# Reading a helicase-domain surface through a nanobody's loops

The most distinctive residue at this site is a tryptophan, a broad aromatic side chain on one of the target's helices. The target is a UvrD-like helicase C-terminal domain-containing protein from Collinsella, and the binder is a nanobody that meets it with three loops, CDR1, CDR2 and CDR3. Structures and outcomes alike are computed: a model judged its own predicted interfaces, and nothing was measured in a lab.

Target: MVYPEFSPTASLRAASNETHNGVWAIPESLAQRYCEFLDPVILRRSVATQTANASSICNFGKAKGRTYDHVLIYPVADMASWLQDASTDLKPQTRSKLYVAITRARFSAGFVVADNKINELPDTLSVWKP

Starting binder: EVQLVESGGGLVQAGDSLRLSCTASGRTSGIYDIAWFRQAPGKEREFVSVINRQFETTDYADSVRGRFSISADSAKNTVYLQMNSLKPEDTAVYYCAVNLKLGLGLAIRPEEYDHWGQGTQVTVSS

Folding the sequences together gives this model.
């Protein structure tokens, strides 16, 4: 499967003026404070997903083709497992949603992670702290 | 710890092809991007090509686009760089590198890479 409309932006070099950059794990208990910090576009699977409050909340499919300065992703189970271990096999539809979600962000993409799973993340994934 | 071993370098004539290999071993579970960089004598290390492990998306430096092709064999933990239509300007030590940090796009800067191989020499004579 060829992933559409990808022209990956180089990391921090292309975004030199922005101070909060890259991929972050956001403890679920801090998600609302994170939204107060950045007002990111929240990306989720469906309206049934309980999220923090933000100016814009969007399902993964509706975000396709748009770019936002900052996104906050509420991951589905496969995505959450992949954050813990990048070798995790993703279902095709999950892989497509993950690709869309990450590529919507110009400057930062946050992933909401359950508080009790934060310490199990790879050391190389930055964890946001207010 | 991740270890990277490059192979496939050598001396060739202009217009020839080579295929470089980079095999990763050790704790490979955290690898996101695998890239080739090169360094000619007296020059800074420069980006050649990158592939993302999960999405298999790729990018190339403009100087090699259309001539070089990166691919992966995940069963062997190996990434290949197929180098066609080689020019004397392609003479360099070629390095394989991996990053362990998930990024928004493909990493093209050397400082974004955590582990590096020892390099393999490619020499293209005219």
């Amino acid at each position: 499967m060829v992933y559409p409309e990808f022209s990956p932006t180089a990391s921090l070099r292309a975004a030199s003026n922005e101070t909060h950059n890259g991929v972050w794990a956001i403890p679920e208990s801090l998600a609302q404070r994170y939204c107060e910090f950045l007002d990111p576009v929240i990306l989720r699977r469906s309206v049934a997903t309980q999220t923090a409050n933000a100016s814009s909340i969007c399902n993964f499919g509706k975000a396709k083709g748009r770019t936002y300065d900052h996104v906050l992703i509420y991951p589905v189970a496969d995505m959450a497992s992949w954050l813990q271990d990048a070798s995790t096999d993703l279902k095709p539809q999950t892989r497509s949603k993950l690709y869309v979600a990450i590529t919507r962000a110009r400057f930062s993409a946050g992933f909401v992670v359950a508080d009790n799973k934060i310490n199990e993340l790879p050391d190389t994934l930055s964890v946001w702290k207010p | 710890e991740v270890q990277l071993v490059e192979s496939g370098g050598g001396l060739v004539q202009a217009g020839d092809s080579l295929r470089l290999s980079c095999t990763a071993s050790g704790r490979t579970s955290g690898i996101y991007d695998i890239a080739w960089f090169r360094q000619a004598p007296g020059k800074e290390r420069e980006f050649v090509s990158v592939i993302n492990r999960q999405f298999e998306t790729t990018d190339y430096a403009d100087s090699v686009r259309g001539r070089f092709s990166i691919s992966a064999d995940s069963a062997k933990n190996t990434v290949y760089l197929q180098m066609n239509s080689l020019k004397p300007e392609d003479t360099a030590v070629y390095y394989c590198a991996v990053n362990l940090k998930l990024g928004l796009g493909l990493a093209i800067r050397p400082e974004e890479y955590d582990h590096w191989g020892q390099g393999t020499q490619v020499t293209v004579s005219s």

Numbering is sequential along each chain, not a standard antibody scheme. The tryptophan is the target's W82. In the starting model, the binder's Y32 (CDR1), Q54 (CDR2) and L102 (CDR3) all touched it. F55 (CDR2) lay against the target's R95, L98 and Y99, and T57 also met Y99. In CDR3, L104 nestled among G22, V23, A105, F107, S108 and A109, while the backbone of L100 hydrogen-bonded to T124.

Each step below tried one or two substitutions on the best design so far.

## Step 1: L to F at position 104

The binder's L104, in CDR3, made the broad nonpolar contact just described. The substitution kept the side chain nonpolar but made it larger and aromatic.

The modelled interface deteriorated sharply, and the starting design stayed the best so far. The model settled on no reliable placement for F104, so its contacts can't be read. A plausible reason is size: the space that held leucine may not admit a bulkier ring.

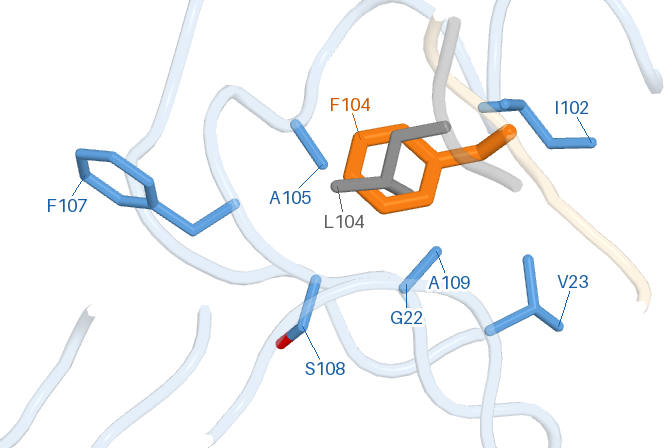
Close-up of L to F at position 104, with the old side chain gray, the new one orange and the target's G22, V23, I102, A105, F107, S108 and A109 blue. The close-ups each come from a single predicted structure, whose polar contacts are dashed; the text counts only contacts that most of the models share.

## Step 2: F to Y at position 55

F55, in CDR2, touched the target's R95, L98 and Y99. Tyrosine keeps the aromatic ring and adds a hydroxyl.

This variant fared far worse in the model and was dropped. No trustworthy pose emerged to show what Y55 touched. Since the hydroxyl is the only difference, its added polarity or bulk was probably unwelcome here.

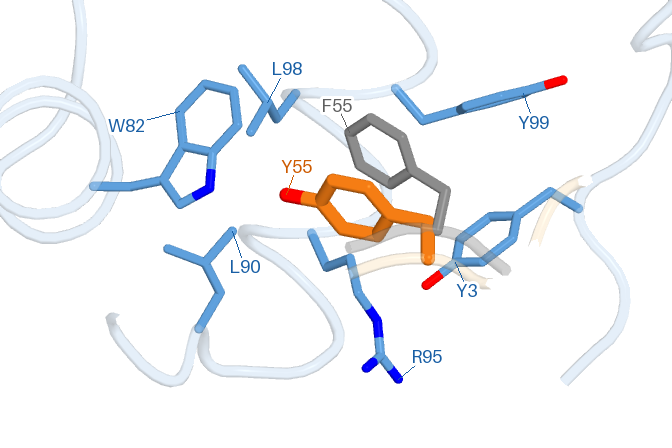
Close-up of F to Y at position 55, laid onto the earlier design's pose, with the target's Y3, W82, L90, R95, L98 and Y99.

## Step 3: K to E at position 101

K101, in CDR3, made only slight contact with the target's T124. Glutamate replaces its positive charge with a negative one.

A large deterioration of the modelled interface followed, leaving the best design so far unchanged. The variant's pose was too uncertain to interpret. Charge may be the reason: T124 is next in sequence to D123, an acidic residue that would be expected to repel another acid.

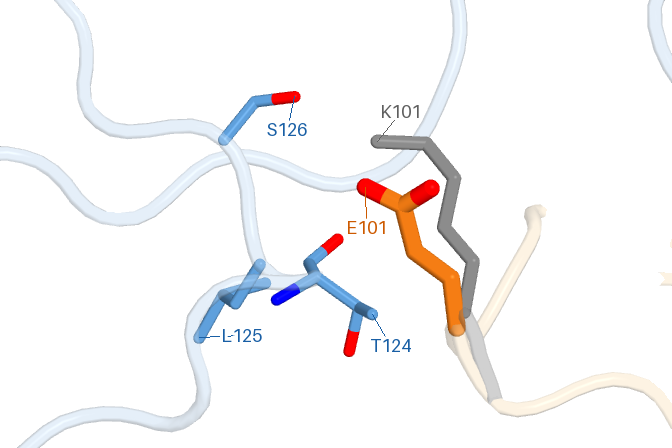
Close-up of K to E at position 101, laid onto the earlier design's pose, with the target's T124, L125 and S126.

## Step 4: K to R at position 101

The same lysine, with its slight touch on T124, was now exchanged for arginine, which is also positively charged but larger.

The modelled interface improved, and R101 was carried forward. The new side chain made fuller contact with T124, and the binder's R53 (CDR2) now touched the target's S87. Keeping the positive charge while adding contact surface probably helped.

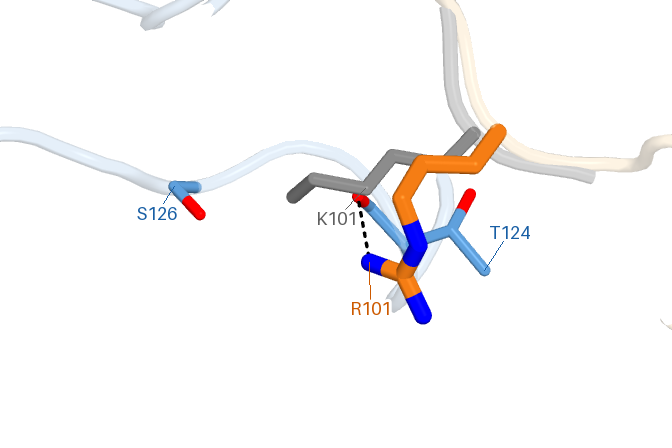
Close-up of K to R at position 101, with the target's T124 and S126.

## Step 5: F to V at position 55

F55 still lay against R95, L98 and Y99. Valine is nonpolar too, but smaller and without a ring.

Compared with the best design so far, the modelled interface was much poorer, and F55 was retained. The model gave no dependable position for V55. Valine probably offered too little surface to replace the phenylalanine.

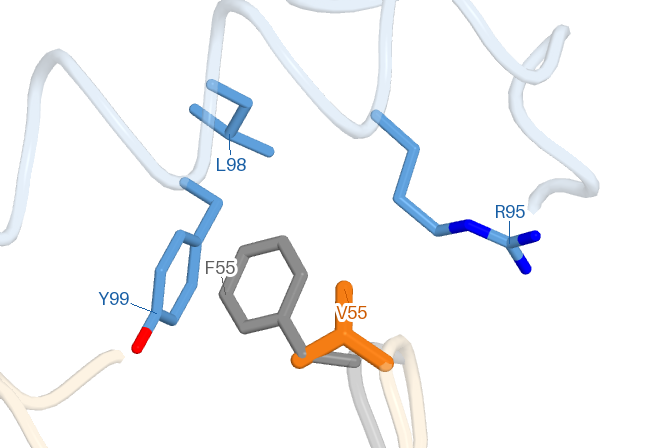
Close-up of F to V at position 55, laid onto the earlier design's pose, with the target's R95, L98 and Y99.

## Step 6: Y to R at position 32 and F to T at position 55

Two substitutions came together. Y32, in CDR1, touched W82 and A86 on the target, while F55 held its place against R95, L98 and Y99. One brought in a positive charge; the other brought in a small, polar side chain.

The pair made the modelled interface deteriorate badly and was not kept. Neither new residue had a reliable pose. Losing the aromatic ring at 55 could account for much of this, but the pair can't show whether R32 helped or hurt.

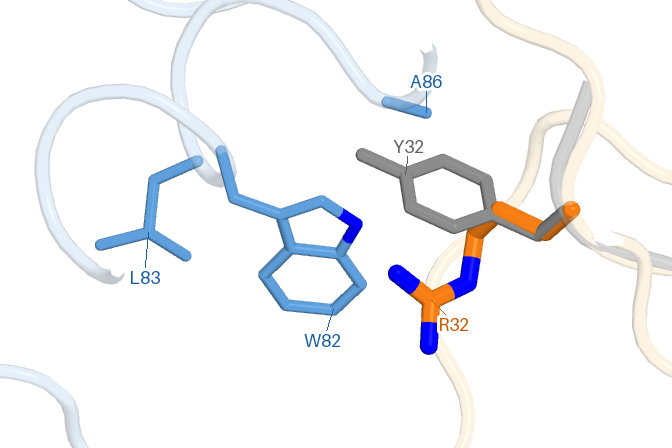
Close-up of Y to R at position 32, laid onto the earlier design's pose, with the target's W82, L83 and A86.

## Step 7: Q to L at position 54 and P to E at position 110

Q54, in CDR2, hydrogen-bonded through its side chain to the backbone of the target's T88 and touched L90. P110, in CDR3, had no steady contact with the target.

The outcome was a severe deterioration, so both substitutions were discarded. L54 touched W82, T88 and L90, and its backbone hydrogen-bonded to R95, but leucine's side chain can't form the hydrogen bond that glutamine had made. E110 still touched nothing steadily. The binder also shifted: R27 gained a salt bridge with D123, while S29 lost backbone hydrogen bonds to A86 and S87. The two effects can't be separated.

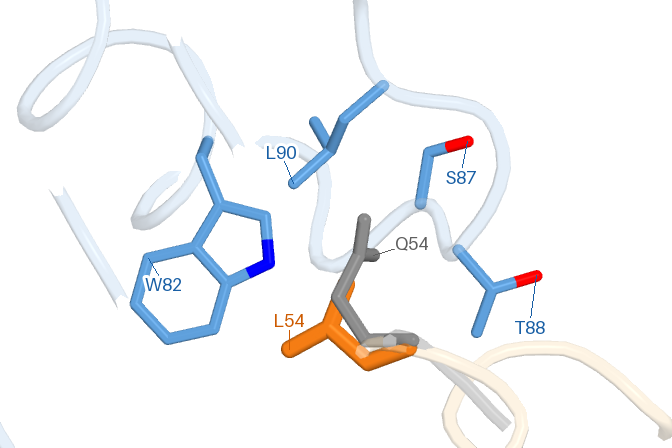
Close-up of Q to L at position 54, with the old binder laid onto the new pose and the target's W82, S87, T88 and L90.

## Step 8: L to A at position 100 and G to N at position 103

Both positions are in CDR3. The backbone of L100 hydrogen-bonded to T124, and G103 lightly touched the target's V23 and I102.

Again judged against the best design so far, the modelled interface was far weaker, and neither substitution survived. N103 did gain a side-chain hydrogen bond to the backbone of V23, but A100 kept only a slight touch on T124. The pose moved, costing S29 its backbone hydrogen bonds to A86 and S87, and R53 its contact with S87. One new hydrogen bond apparently didn't repay those losses, though neither substitution can be blamed alone.

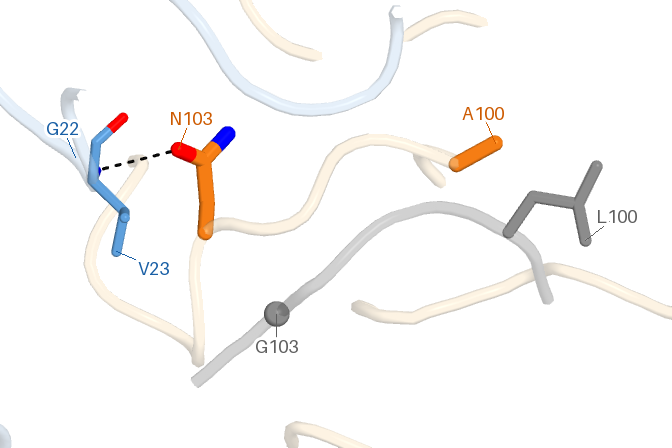
Close-up of L to A at position 100 and G to N at position 103, with the target's G22 and V23.

## Step 9: F to M at position 55 and T to A at position 57

These CDR2 residues both met the target's Y99, and F55 also touched R95 and L98. Methionine is nonpolar and flexible; alanine is smaller than threonine and lacks its hydroxyl.

The model rated this pair far below the best design so far, which stood. No usable pose was available for either residue. Methionine's lack of a ring may have mattered, but the part played by A57 is unknown.

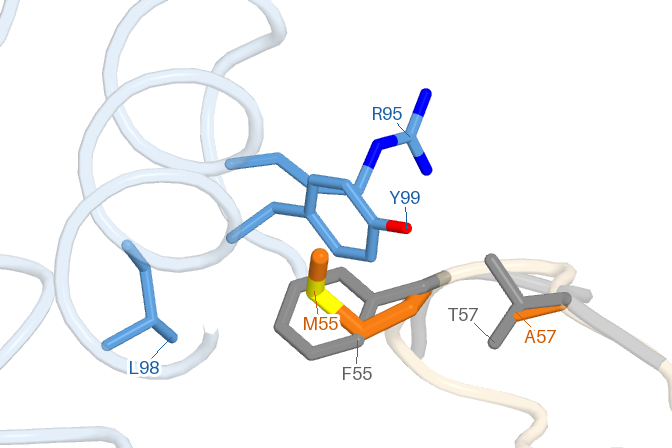
Close-up of F to M at position 55 and T to A at position 57, laid onto the earlier design's pose, with the target's R95, L98 and Y99.

## Step 10: R to S at position 53 and F to L at position 55

R53 touched S87 on the target, beside F55 with its contacts to R95, L98 and Y99. Serine is short and uncharged; leucine is nonpolar but not aromatic.

With both in place, the modelled interface worsened greatly, and the earlier residues remained. The placement was again too doubtful to read. The loss of the ring at 55 is one candidate reason and the loss of arginine at 53 another.

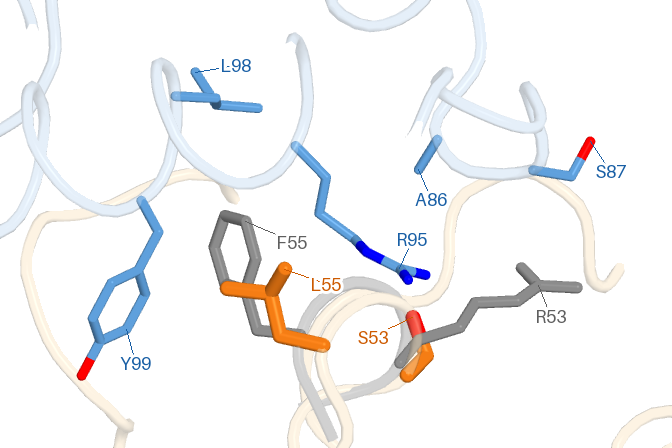
Close-up of R to S at position 53 and F to L at position 55, laid onto the earlier design's pose, with the target's A86, S87, R95, L98 and Y99.

## Step 11: G to R at position 105

The binder's G105, in CDR3, had no steady contact with the target. Arginine gives it a long, positively charged side chain.

This substitution improved the modelled interface and was carried forward alongside R101. The side chain of R105 hydrogen-bonded to the backbone of the target's own A105, a contact glycine has no side chain to make. That probably outweighed the loss of a backbone hydrogen bond between S29 and A86.

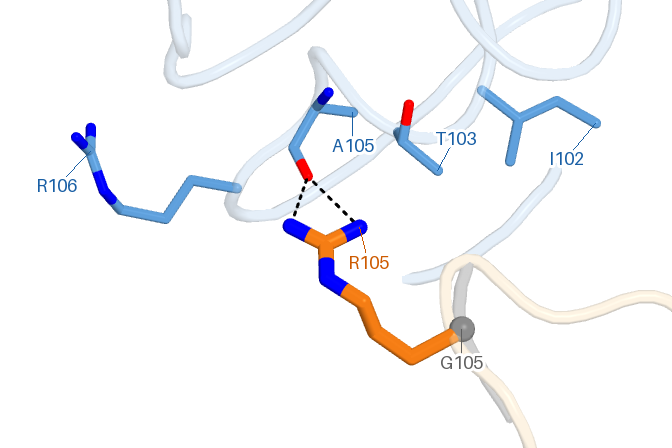
Close-up of G to R at position 105, with the target's I102, T103, A105 and R106.

## Step 12: Q to A at position 54

In this design, Q54 hydrogen-bonded to W82, touched W82 and L90, and made a backbone hydrogen bond to R95. Alanine removes most of the side chain.

The modelled interface deteriorated steeply, so glutamine stayed. A54 still touched W82 and kept the backbone hydrogen bond, but lost the side-chain hydrogen bond and the contact with L90. S29 regained its bond to A86, and F55 exchanged R95 for I102. The missing polar group is a likely cause, consistent with the earlier leucine result.

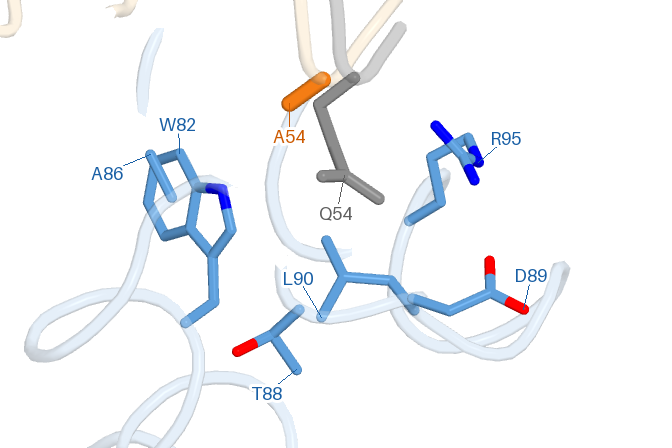
Close-up of Q to A at position 54, with the target's W82, A86, T88, D89, L90 and R95.

## Step 13: Y to G at position 32 and G to K at position 103

Y32 touched W82 and A86, while G103 lightly met V23 and I102. One substitution removed a side chain and the other added a long, charged one.

The result was much worse than the best design so far, and neither was kept. G32 had no steady contact, and K103 touched only what glycine had. L102 gained contact with I102. The lost surface at 32 probably contributed, but K103 can't be ruled out as a cause.

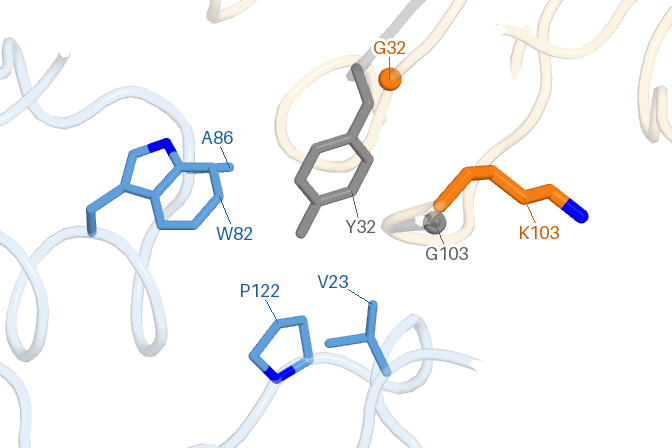
Close-up of Y to G at position 32 and G to K at position 103, with the target's V23, W82, A86 and P122.

## Step 14: G to R at position 30 and Y to R at position 32

Both positions are in CDR1. G30 had no steady contact, and Y32 touched W82 and A86. Each received a long, positively charged side chain.

Together they improved the modelled interface, and both were carried forward. R30 formed a salt bridge with D123, a pairing of opposite charges. R32 hydrogen-bonded to the backbone of W82 and L83 and still touched A86. S29 regained its bond to A86, Q54 gained a hydrogen bond to R95, and F55 reached I102. The credit belongs to the pair.

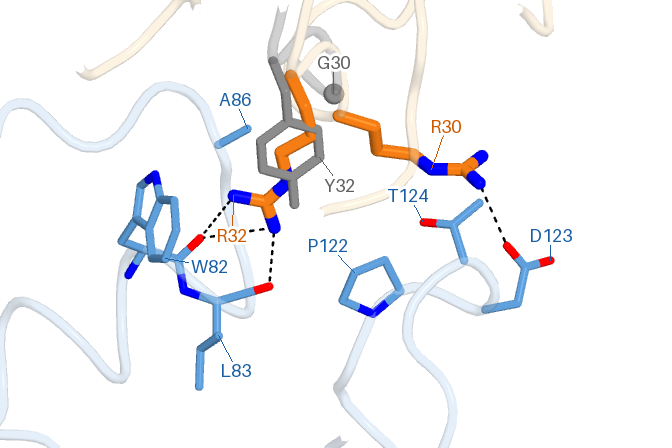
Close-up of G to R at position 30 and Y to R at position 32, with the target's W82, L83, A86, P122, D123 and T124.

## Step 15: G to Y at position 103

G103 still made light contact with V23 and I102. Tyrosine is far larger and aromatic.

The modelled interface deteriorated, though less drastically than in many steps, and glycine stayed. Y103 touched V23 only slightly and lost I102. The extra bulk apparently found no useful surface.

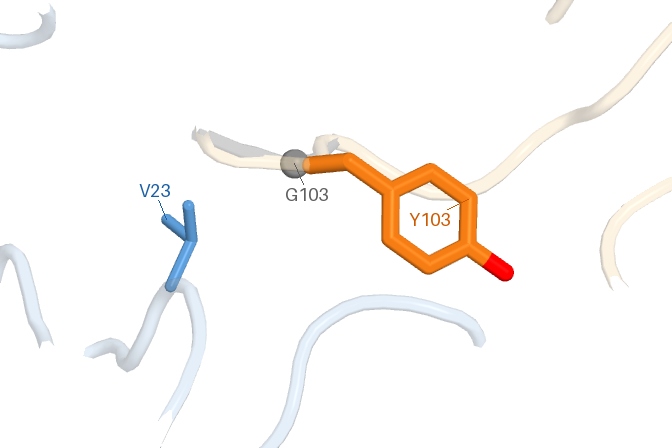
Close-up of G to Y at position 103, with the target's V23.

## Step 16: R to G at position 109

R109, in CDR3, had no steady contact with the target. Glycine removes its side chain and charge.

The modelled interface held about level, and the substitution was not carried forward. G109 had no steady contact either, which fits the lack of change.

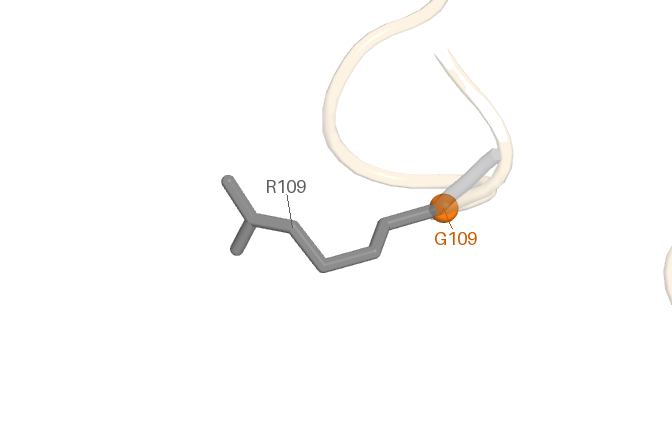
Close-up of R to G at position 109, where no target residue is close enough to be drawn.

## Step 17: R to M at position 32

R32 hydrogen-bonded to the backbone of W82 and L83 and touched A86. Methionine is nonpolar and uncharged.

The modelled interface deteriorated, and R32 was kept. M32 touched W82 but lost the hydrogen bonds, which its side chain is poorly suited to make. Elsewhere, new contacts (R30 with P122, Q54 with W82, L102 with I102) came with losses: S29 to A86, R53 to S87 and Q54 to the backbone of T88. The lost polar contacts probably mattered more.

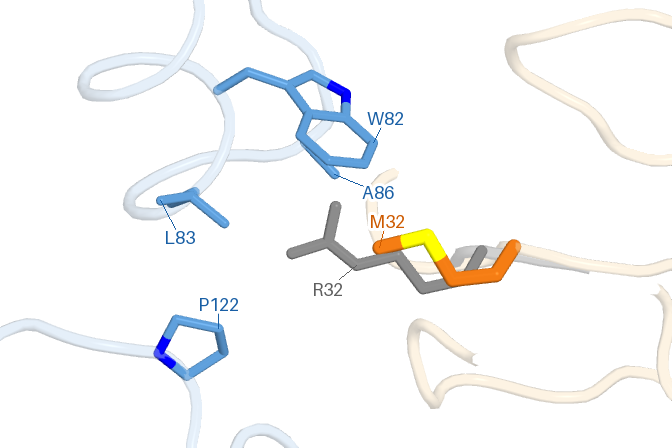
Close-up of R to M at position 32, with the target's W82, L83, A86 and P122.

## The best design overall

The best design came from step 14. It carries arginine at positions 30, 32, 101 and 105, and its modelled interface was far better than the start's.

Final binder: EVQLVESGGGLVQAGDSLRLSCTASGRTSRIRDIAWFRQAPGKEREFVSVINRQFETTDYADSVRGRFSISADSAKNTVYLQMNSLKPEDTAVYYCAVNLRLGLRLAIRPEEYDHWGQGTQVTVSS

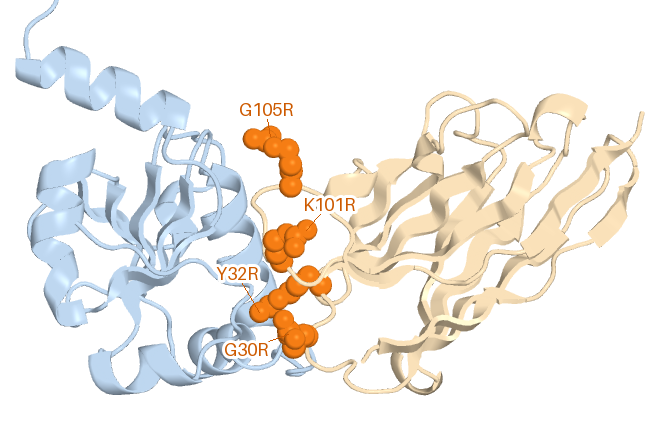
The whole final complex, with the target pale blue, the binder pale orange and the side chains that differ from the start shown as orange spheres.

## What this target wants from a binder

The predictions favor phenylalanine at 55, against R95, L98, Y99 and I102. Tyrosine and valine each failed there alone, and threonine, methionine and leucine failed in pairs. They also favor leucine at 104, in its largely nonpolar surroundings, over the larger phenylalanine.

Position 54 favors a side chain that can hydrogen-bond as well as touch W82 and L90. Alanine alone was much worse, and leucine was too, though in a pair.

Positive charge suits several places. At 101, arginine beat lysine, and glutamate was much worse. At 32, arginine beat methionine once R30 was present; its advantage over tyrosine was seen only with R30, whose salt bridge to D123 is the clearest charge pairing. Arginine at 105 helped alone, although its contact doesn't stand out in the final model, so the reason is less certain.

Glycine looks best at 103: tyrosine was worse alone, while asparagine and lysine failed in pairs. Position 109 seems tolerant. Positions 53, 57, 100 and 110 were changed only in pairs, so their own preferences remain open. The predictions advise against adding acid at 101, trimming 54 or altering F55.